# Designing a minibinder for a bacterial nucleotidyltransferase domain protein

The target is a bacterial polymerase beta nucleotidyltransferase domain-containing protein.

Target sequence: MERADLQKFIDDYCAGRSEIVACCLFGSYAAGKQRKGSDVDVAFLLDASVPRSHYFDQRLLYHNDLARLLRLDIHPVIMNDAGEVLLEQILGKGVTIFNRDPQQLSRFRAIRLAMIAEFAPYRNRMEEVLFRKYKEDPVHG

Starting binder: SSGLTEEDIQELAEISIELLRKFSGQIDDVVKFIIEVLSQKMDREELREFFKLVDEMVKGEFGVSLLDVFERF

The predicted pose of the binder on its target:
């Protein structure tokens, strides 16, 4: 399926669901590097009024609806509670394919990208400890 | 287990406290970030013990329990 056709189906789906503020395509489909069998990585920004306790059920709903509609493997993400690493991929390298509220998306994007940049030195320091090798593996010939 | 030594855990806690101090107006966001990074190696029980340690180290400095904040996520 071409990305343009995929975008139209997802755009129509989002337009019918008032709780969806914006939707971004990310991963291989956003980069144009998809292969047969690639997951469609789709991220949803939900309206601020949607309680966090609903995010899991909404993710499942979008998975089931879009898998049925598109007949593809769908990997849905809720942006509102996505972590820093994943948001960097979505907001930095993704393609916005639906946007009901440009101000809400722009504010979310600005706040989260700024936070990602502020936290980056600390992430690097913490990951250095987390993945530190205390002794190199012996060389065995 | 995570394979982290007690010294590693102490070092991670110190880095986390630096971040909490720097962004003390955004405690929820900082805790969420710490969870995301540490989850690469720590399971939920290890994270719980980690935030318990952080609480012991900061002795109420931030006006909230970091463990309580963790439990909300």
């Amino acid at each position: 399926m071409e990305r343009a056709d995929l975008q139209k189906f997802i755009d129509d789906y989002c337009a019918g669901r008032s709780e969806i503020v914006a939707c971004c395509l990310f991963g291989s489909y956003a980069a144009g590097k998809q292969r047969k069998g690639s997951d469609v990585d789709v991220a949803f920004l939900l309206d601020a009024s949607v309680p966090r306790s609903h995010y899991f059920d909404q993710r499942l709903l979008y998975h089931n609806d879009l898998a049925r509609l598109l007949r593809l493997d769908i990997h849905p993400v809720i942006m509102n509670d996505a972590g820093e690493v994943l948001l960097e991929q979505i907001l930095g390298k993704g393609v916005t394919i639906f946007n009901r509220d440009p101000q809400q998306l722009s504010r979310f994007r600005a706040i989260r990208l700024a936070m990602i940049a502020e936290f980056a030195p600390y992430r690097n320091r913490m990951e250095e400890v987390l993945f530190r090798k205390y002794k190199e593996d012996p060389v065995h010939g | 287990s995570s394979g982290l030594t007690e010294e590693d855990i102490q070092e991670l806690a110190e880095i986390s406290i630096e971040l909490l101090r720097k962004f003390s107006g955004q405690i929820d966001d900082v805790v969420k970030f710490i969870i995301e990074v540490l989850s690469q190696k720590m399971d939920r029980e290890e994270l719980r013990e980690f935030f318990k340690l952080v609480d012991e180290m900061v002795k109420g400095e931030f006006g909230v329990s970091l463990l309580d904040v963790f439990e909300r996520f």

Nothing here is measured: every structure and every effect on binding is a model's prediction.

## Lys22→Ile

The starting binder is the incumbent, the best design so far. Its Lys22, in helix 1, rests against the target's Tyr122. What is the net effect of Lys22→Ile?

Prediction: no net effect on binding. Isoleucine keeps the contact, apparently doing what lysine's hydrocarbon stem already does. The incumbent stays.

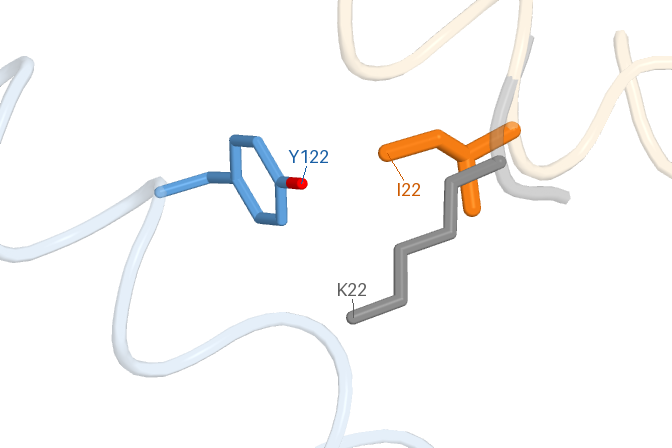
Lys22→Ile beside Tyr122, with the old side chain gray, the new one orange and target residues blue. Each close-up shows one of several predicted models, with close polar atoms joined by dashes; only those that persist from model to model count as bonds in the text.

## Lys22→Leu

Leucine is another nonpolar option against the target's Tyr122. Is Lys22→Leu a help, a hindrance or neither?

Prediction: neither, really. Leucine also meets the ring, suggesting that several side-chain shapes serve here. Lys22 remains.

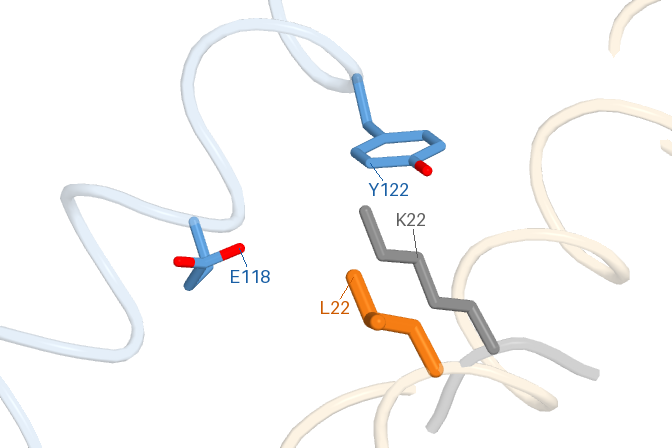
Lys22→Leu with the target's Glu118 and Tyr122.

## Phe23→Arg

The binder's Phe23, in a loop, touches the target's Glu118 and Phe119. How would a design carrying Phe23→Arg fare?

Prediction: likely on par with the incumbent, which stays. Arginine leaves Phe119 but forms a salt bridge with Glu118, perhaps an even trade of nonpolar contact for charge pairing.

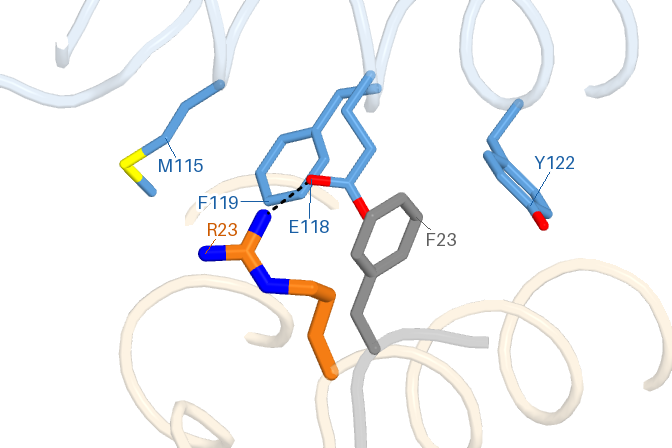
Phe23→Arg near the target's Glu118 and Phe119.

## Phe23→Trp

Tryptophan offers the target's Glu118 and Phe119 a larger ring. After Phe23→Trp, does the binder hold on more or less avidly?

Prediction: apparently neither. Tryptophan keeps both contacts and adds the target's Ala114 and Met115, but covering more surface brings no evident gain. Phe23 is retained.

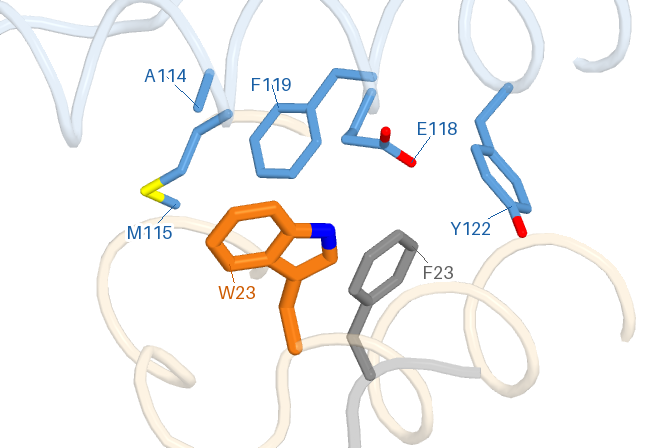
Phe23→Trp with the target's Ala114, Met115, Glu118 and Phe119.

## Phe73→Arg

The binder's last residue, Phe73, has no steady contact with the target. What is the net effect of Phe73→Arg?

Prediction: no net effect. Arginine lands near the target's Arg52, also positive, though a mobile chain end may soften the repulsion. The incumbent stands.

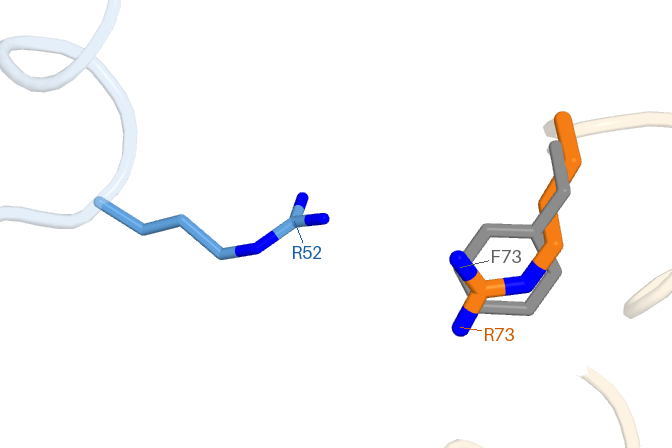
Phe73→Arg near the target's Arg52, with the old binder laid onto the new pose.

## Leu19→Phe

Leu19, in binder helix 1, lies against the target's Phe119 and Tyr122. What is your verdict on Leu19→Phe?

Prediction: a help, and this design becomes the incumbent. Phenylalanine keeps both aromatic neighbors and reaches the target's Glu118; its broad ring plausibly fits this patch better.

The wider interface shifts too. Binder Gln26, Asp28 and Lys32 gain contacts with target Ile111, Arg52 and Ala82, respectively, while binder Phe23 and Val30 leave Phe119.

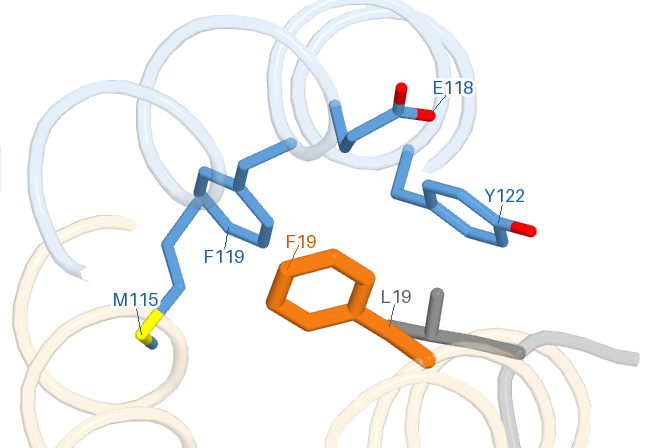
Leu19→Phe among the target's Glu118, Phe119 and Tyr122.

## Phe33→Val

In the incumbent, Phe33 of helix 2 nestles among the target's Gly83, Glu84, Leu87, Met115, Ile116 and Phe119. How would Phe33→Val fare?

Prediction: likely worse, so Phe33 stays. Valine touches only Glu84 and Phe119, and is probably too short to fill this largely nonpolar pocket.

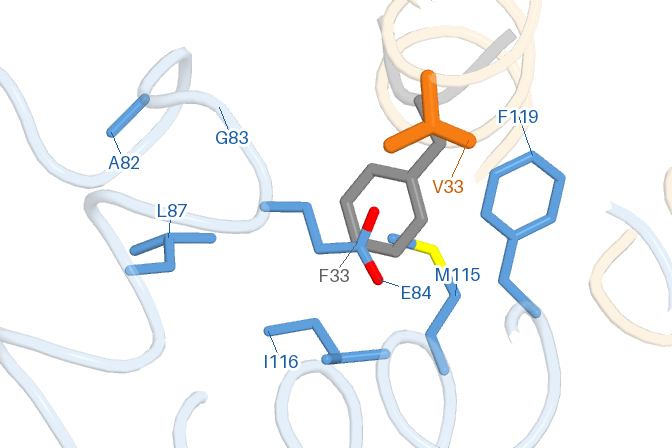
Phe33→Val with the target's Glu84, Leu87, Met115, Ile116 and Phe119.

## Leu12→Trp

Leu12, in binder helix 1, meets the target's Met126, Val129 and Leu130. Does Leu12→Trp make the binder grip more or less avidly?

Prediction: less avidly, it seems, and the substitution is dropped. Tryptophan hydrogen-bonds to Met126's backbone but loses Leu130. On helix 2, binder Leu38 also loses Leu130, and Gln40 loses the target's Glu127 and Phe131. The bulky ring may be pushing its surroundings apart.

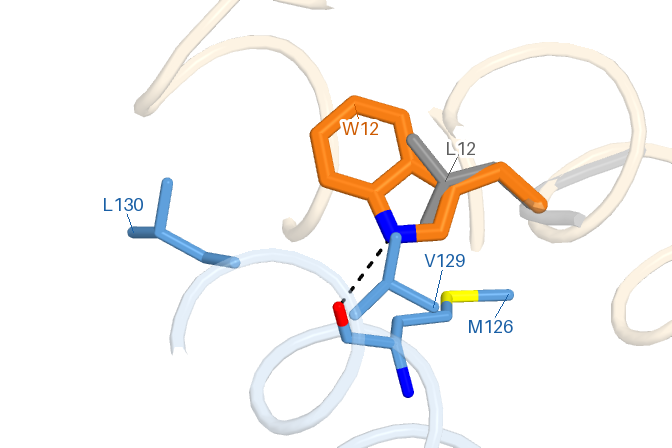
Leu12→Trp against the target's Met126, Val129 and Leu130.

## Phe33→Lys

The pocket around binder Phe33 includes the target's acidic Glu84 alongside its nonpolar residues. What is the net effect of Phe33→Lys?

Prediction: a net loss in binding, leaving the incumbent in place. Lysine forms a salt bridge with Glu84 and touches Met115 and Phe119, but gives up Gly83, Leu87 and Ile116. Charge pairing apparently cannot replace a filled pocket.

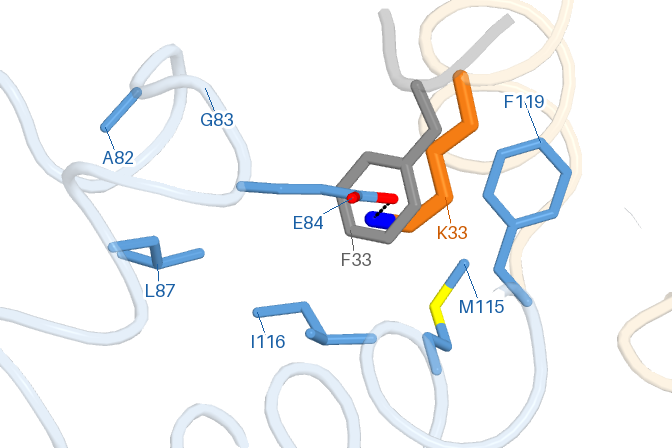
Phe33→Lys with the target's Glu84, Met115 and Phe119.

## Ile15→Asn

Ile15, in binder helix 1, sits against the target's Tyr122, Arg125 and Met126. Is Ile15→Asn a help, a hindrance or neither?

Prediction: a hindrance, so Ile15 remains. Asparagine hydrogen-bonds to Arg125 but loses the nonpolar packing, and binder Lys22 loses a salt bridge to the target's Glu118. This surface seems to need hydrocarbon cover more than a polar partner.

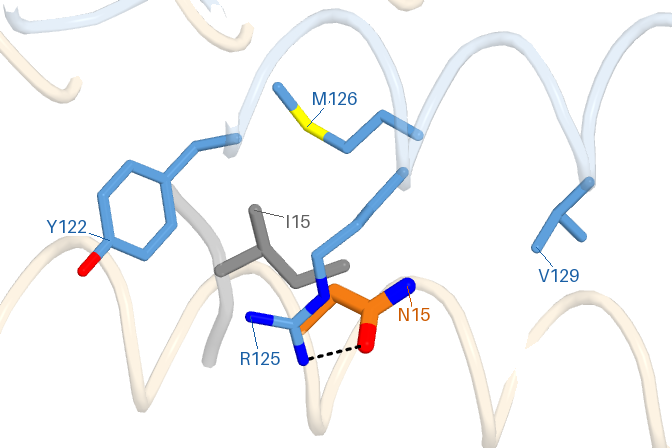
Ile15→Asn beside the target's Tyr122, Arg125 and Met126.

## Leu12→Gly

Glycine removes the side chain with which binder Leu12 touches the target's Met126, Val129 and Leu130. How would Leu12→Gly fare?

Prediction: likely on par with the incumbent, which is kept. Glycine makes no steady target contact, so the contacts do not explain this tolerance. Taken with tryptophan, it suggests that crowding costs more here than a gap.

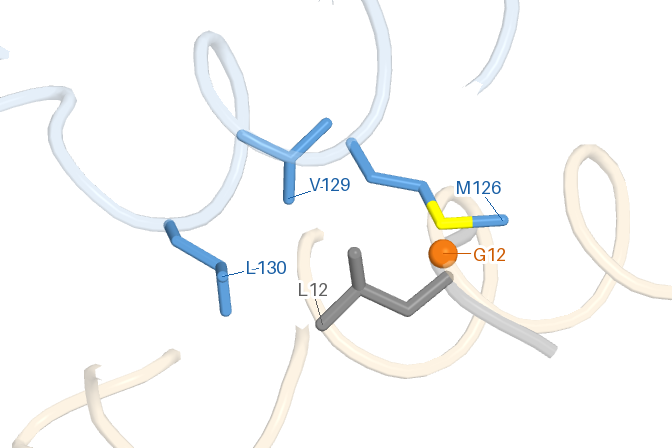
Leu12→Gly opposite the target's Met126, Val129 and Leu130.

## Phe33→Leu

Leucine preserves the nonpolar character of binder Phe33, whose ring reaches the target's Leu87 and Ile116. After Phe33→Leu, is binding more or less avid?

Prediction: less avid, it seems, and Phe33 stays. Leucine retains the target's Glu84, Met115 and Phe119 but misses Gly83, Leu87 and Ile116. Being hydrophobic is apparently insufficient without the ring's size and shape.

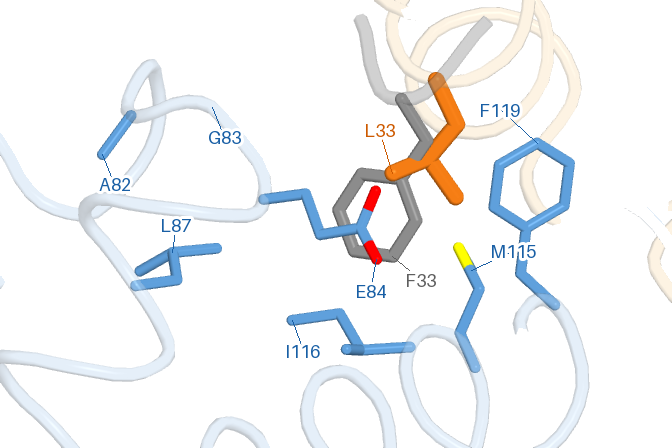
Phe33→Leu among the target's Glu84, Leu87, Met115, Ile116 and Phe119.

## Gln40→Lys

Gln40, in binder helix 2, hydrogen-bonds to the target's Glu127 and leans on Phe131. What is the net effect of Gln40→Lys?

Prediction: a net gain in binding, making this design the incumbent. Lysine forms a salt bridge with Glu127 and still touches Phe131, while binder Thr5 picks up the target's Tyr134. The likely advantage is a complementary charge added without sacrificing packing.

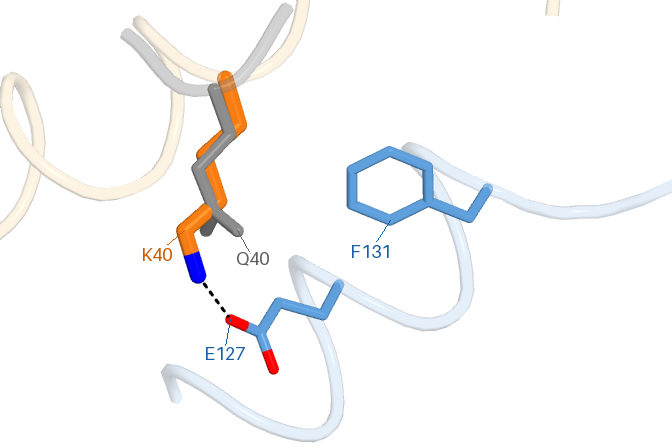
Gln40→Lys with the target's Glu127 and Phe131.

## Asp8→Arg

Asp8, in binder helix 1, forms a salt bridge with the target's Arg132, hydrogen-bonds to Tyr134 and touches Val129. What is your verdict on Asp8→Arg?

Prediction: neither help nor hindrance, so Asp8 remains. Arginine loses Tyr134 and brings a like charge near Arg132, but hydrogen-bonds to the backbones of Val129 and Arg132, which may compensate.

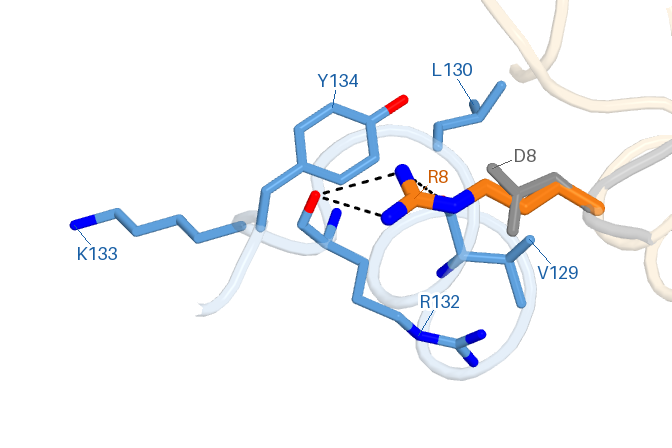
Asp8→Arg near the target's Val129, Arg132 and Tyr134.

## Phe73→Ala

In the current incumbent, the terminal Phe73 rests on the target's Arg52. How would a design carrying Phe73→Ala fare?

Prediction: likely better, and it becomes the incumbent. Alanine has no steady target contact, but binder Asp28 now packs against Arg52 and Asp29 forms a salt bridge with it. A small side chain may free Arg52 for these acidic partners, something the bulky arginine tried earlier would not be expected to do.

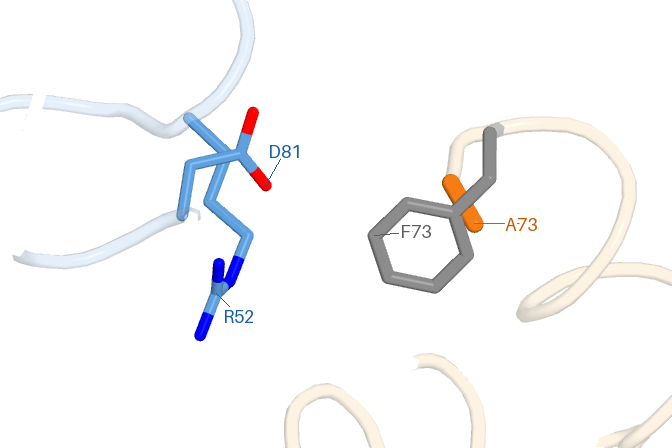
Phe73→Ala near the target's Arg52 and Asp81.

## Phe33→Ile

Binder Phe33 still fills the target's pocket, from Gly83, Glu84 and Leu87 across to Met115, Ile116 and Phe119. Does Phe33→Ile make binding more or less avid?

Prediction: far less avid, it seems, and the incumbent stays. Isoleucine keeps only Met115 and Phe119. Binder Gln26 and Lys32 also lose hydrogen bonds to the target's Arg112 and the backbone of Asp81. An underfilled pocket again seems responsible, though the contacts do not fully explain why this loss is so large.

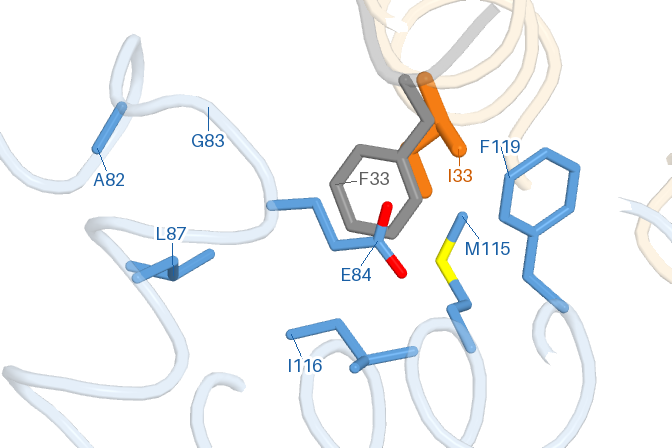
Phe33→Ile with the target's Leu87, Met115, Ile116 and Phe119.

## Gln26→Glu

Gln26, in the binder's loop, touches the target's Ile111 and Met115 and hydrogen-bonds to Arg112. What is the net effect of Gln26→Glu?

Prediction: no net effect, so Gln26 is kept. Glutamate loses those contacts and only grazes the target's Arg52. Binder Val30 gains a contact with Met115, perhaps offsetting the loss.

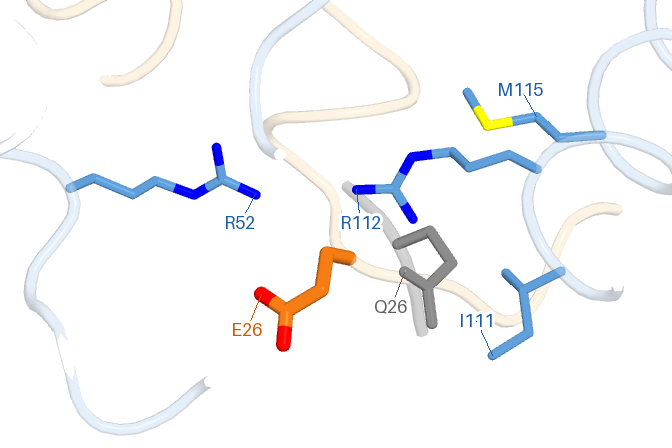
Gln26→Glu near the target's Arg52, Ile111, Arg112 and Met115.

## Phe19→Leu

Binder Phe19 lies against the target's Glu118, Phe119 and Tyr122, and leucine would restore the starting residue. Is Phe19→Leu a help, a hindrance or neither?

Prediction: a large hindrance, so Phe19 stays. Leucine loses Glu118, binder Phe23 and Val30 return to Phe119, and Gln26 loses the target's Ile111 and Arg112. This reversal supports the inference that the ring helps position the neighboring loop.

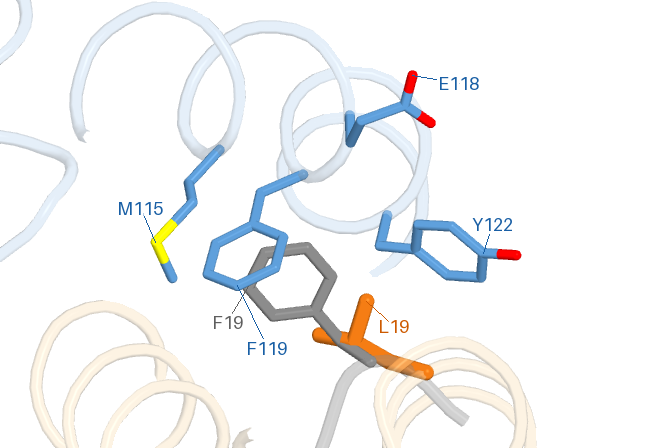
Phe19→Leu among the target's Glu118, Phe119 and Tyr122.

## What this target wants from a binder

The best design carries Leu19→Phe, Gln40→Lys and Phe73→Ala. It is predicted to bind far better than the starting binder, with a confidently modelled interface.

Final binder: SSGLTEEDIQELAEISIEFLRKFSGQIDDVVKFIIEVLSKKMDREELREFFKLVDEMVKGEFGVSLLDVFERA

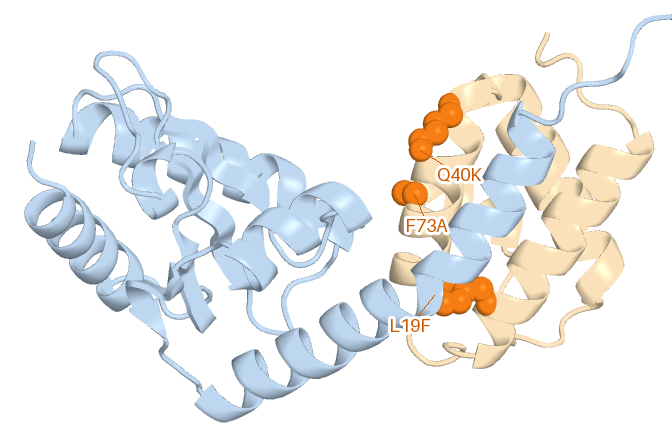
The final complex, with the target pale blue, the binder pale orange and side chains that differ from the start as orange spheres.

The predictions favor a nonpolar core built on binder Phe19, against the target's Phe119 and Tyr122; Phe33, in the pocket lined by Leu87, Met115, Ile116 and Phe119; and Ile15, over Tyr122 and Met126. Around it, they favor lysine at binder position 40 to pair with the target's Glu127, and a small residue at 73, which may leave the target's Arg52 to binder Asp28 and Asp29.

Binder positions 8, 22, 23 and 26 tolerate the substitutions tried, with no predicted gain. The predictions argue against smaller aliphatic residues or lysine at 33, leucine at 19, asparagine at 15 and tryptophan at 12. A new hydrogen bond or salt bridge looks most useful when it preserves the packing already there.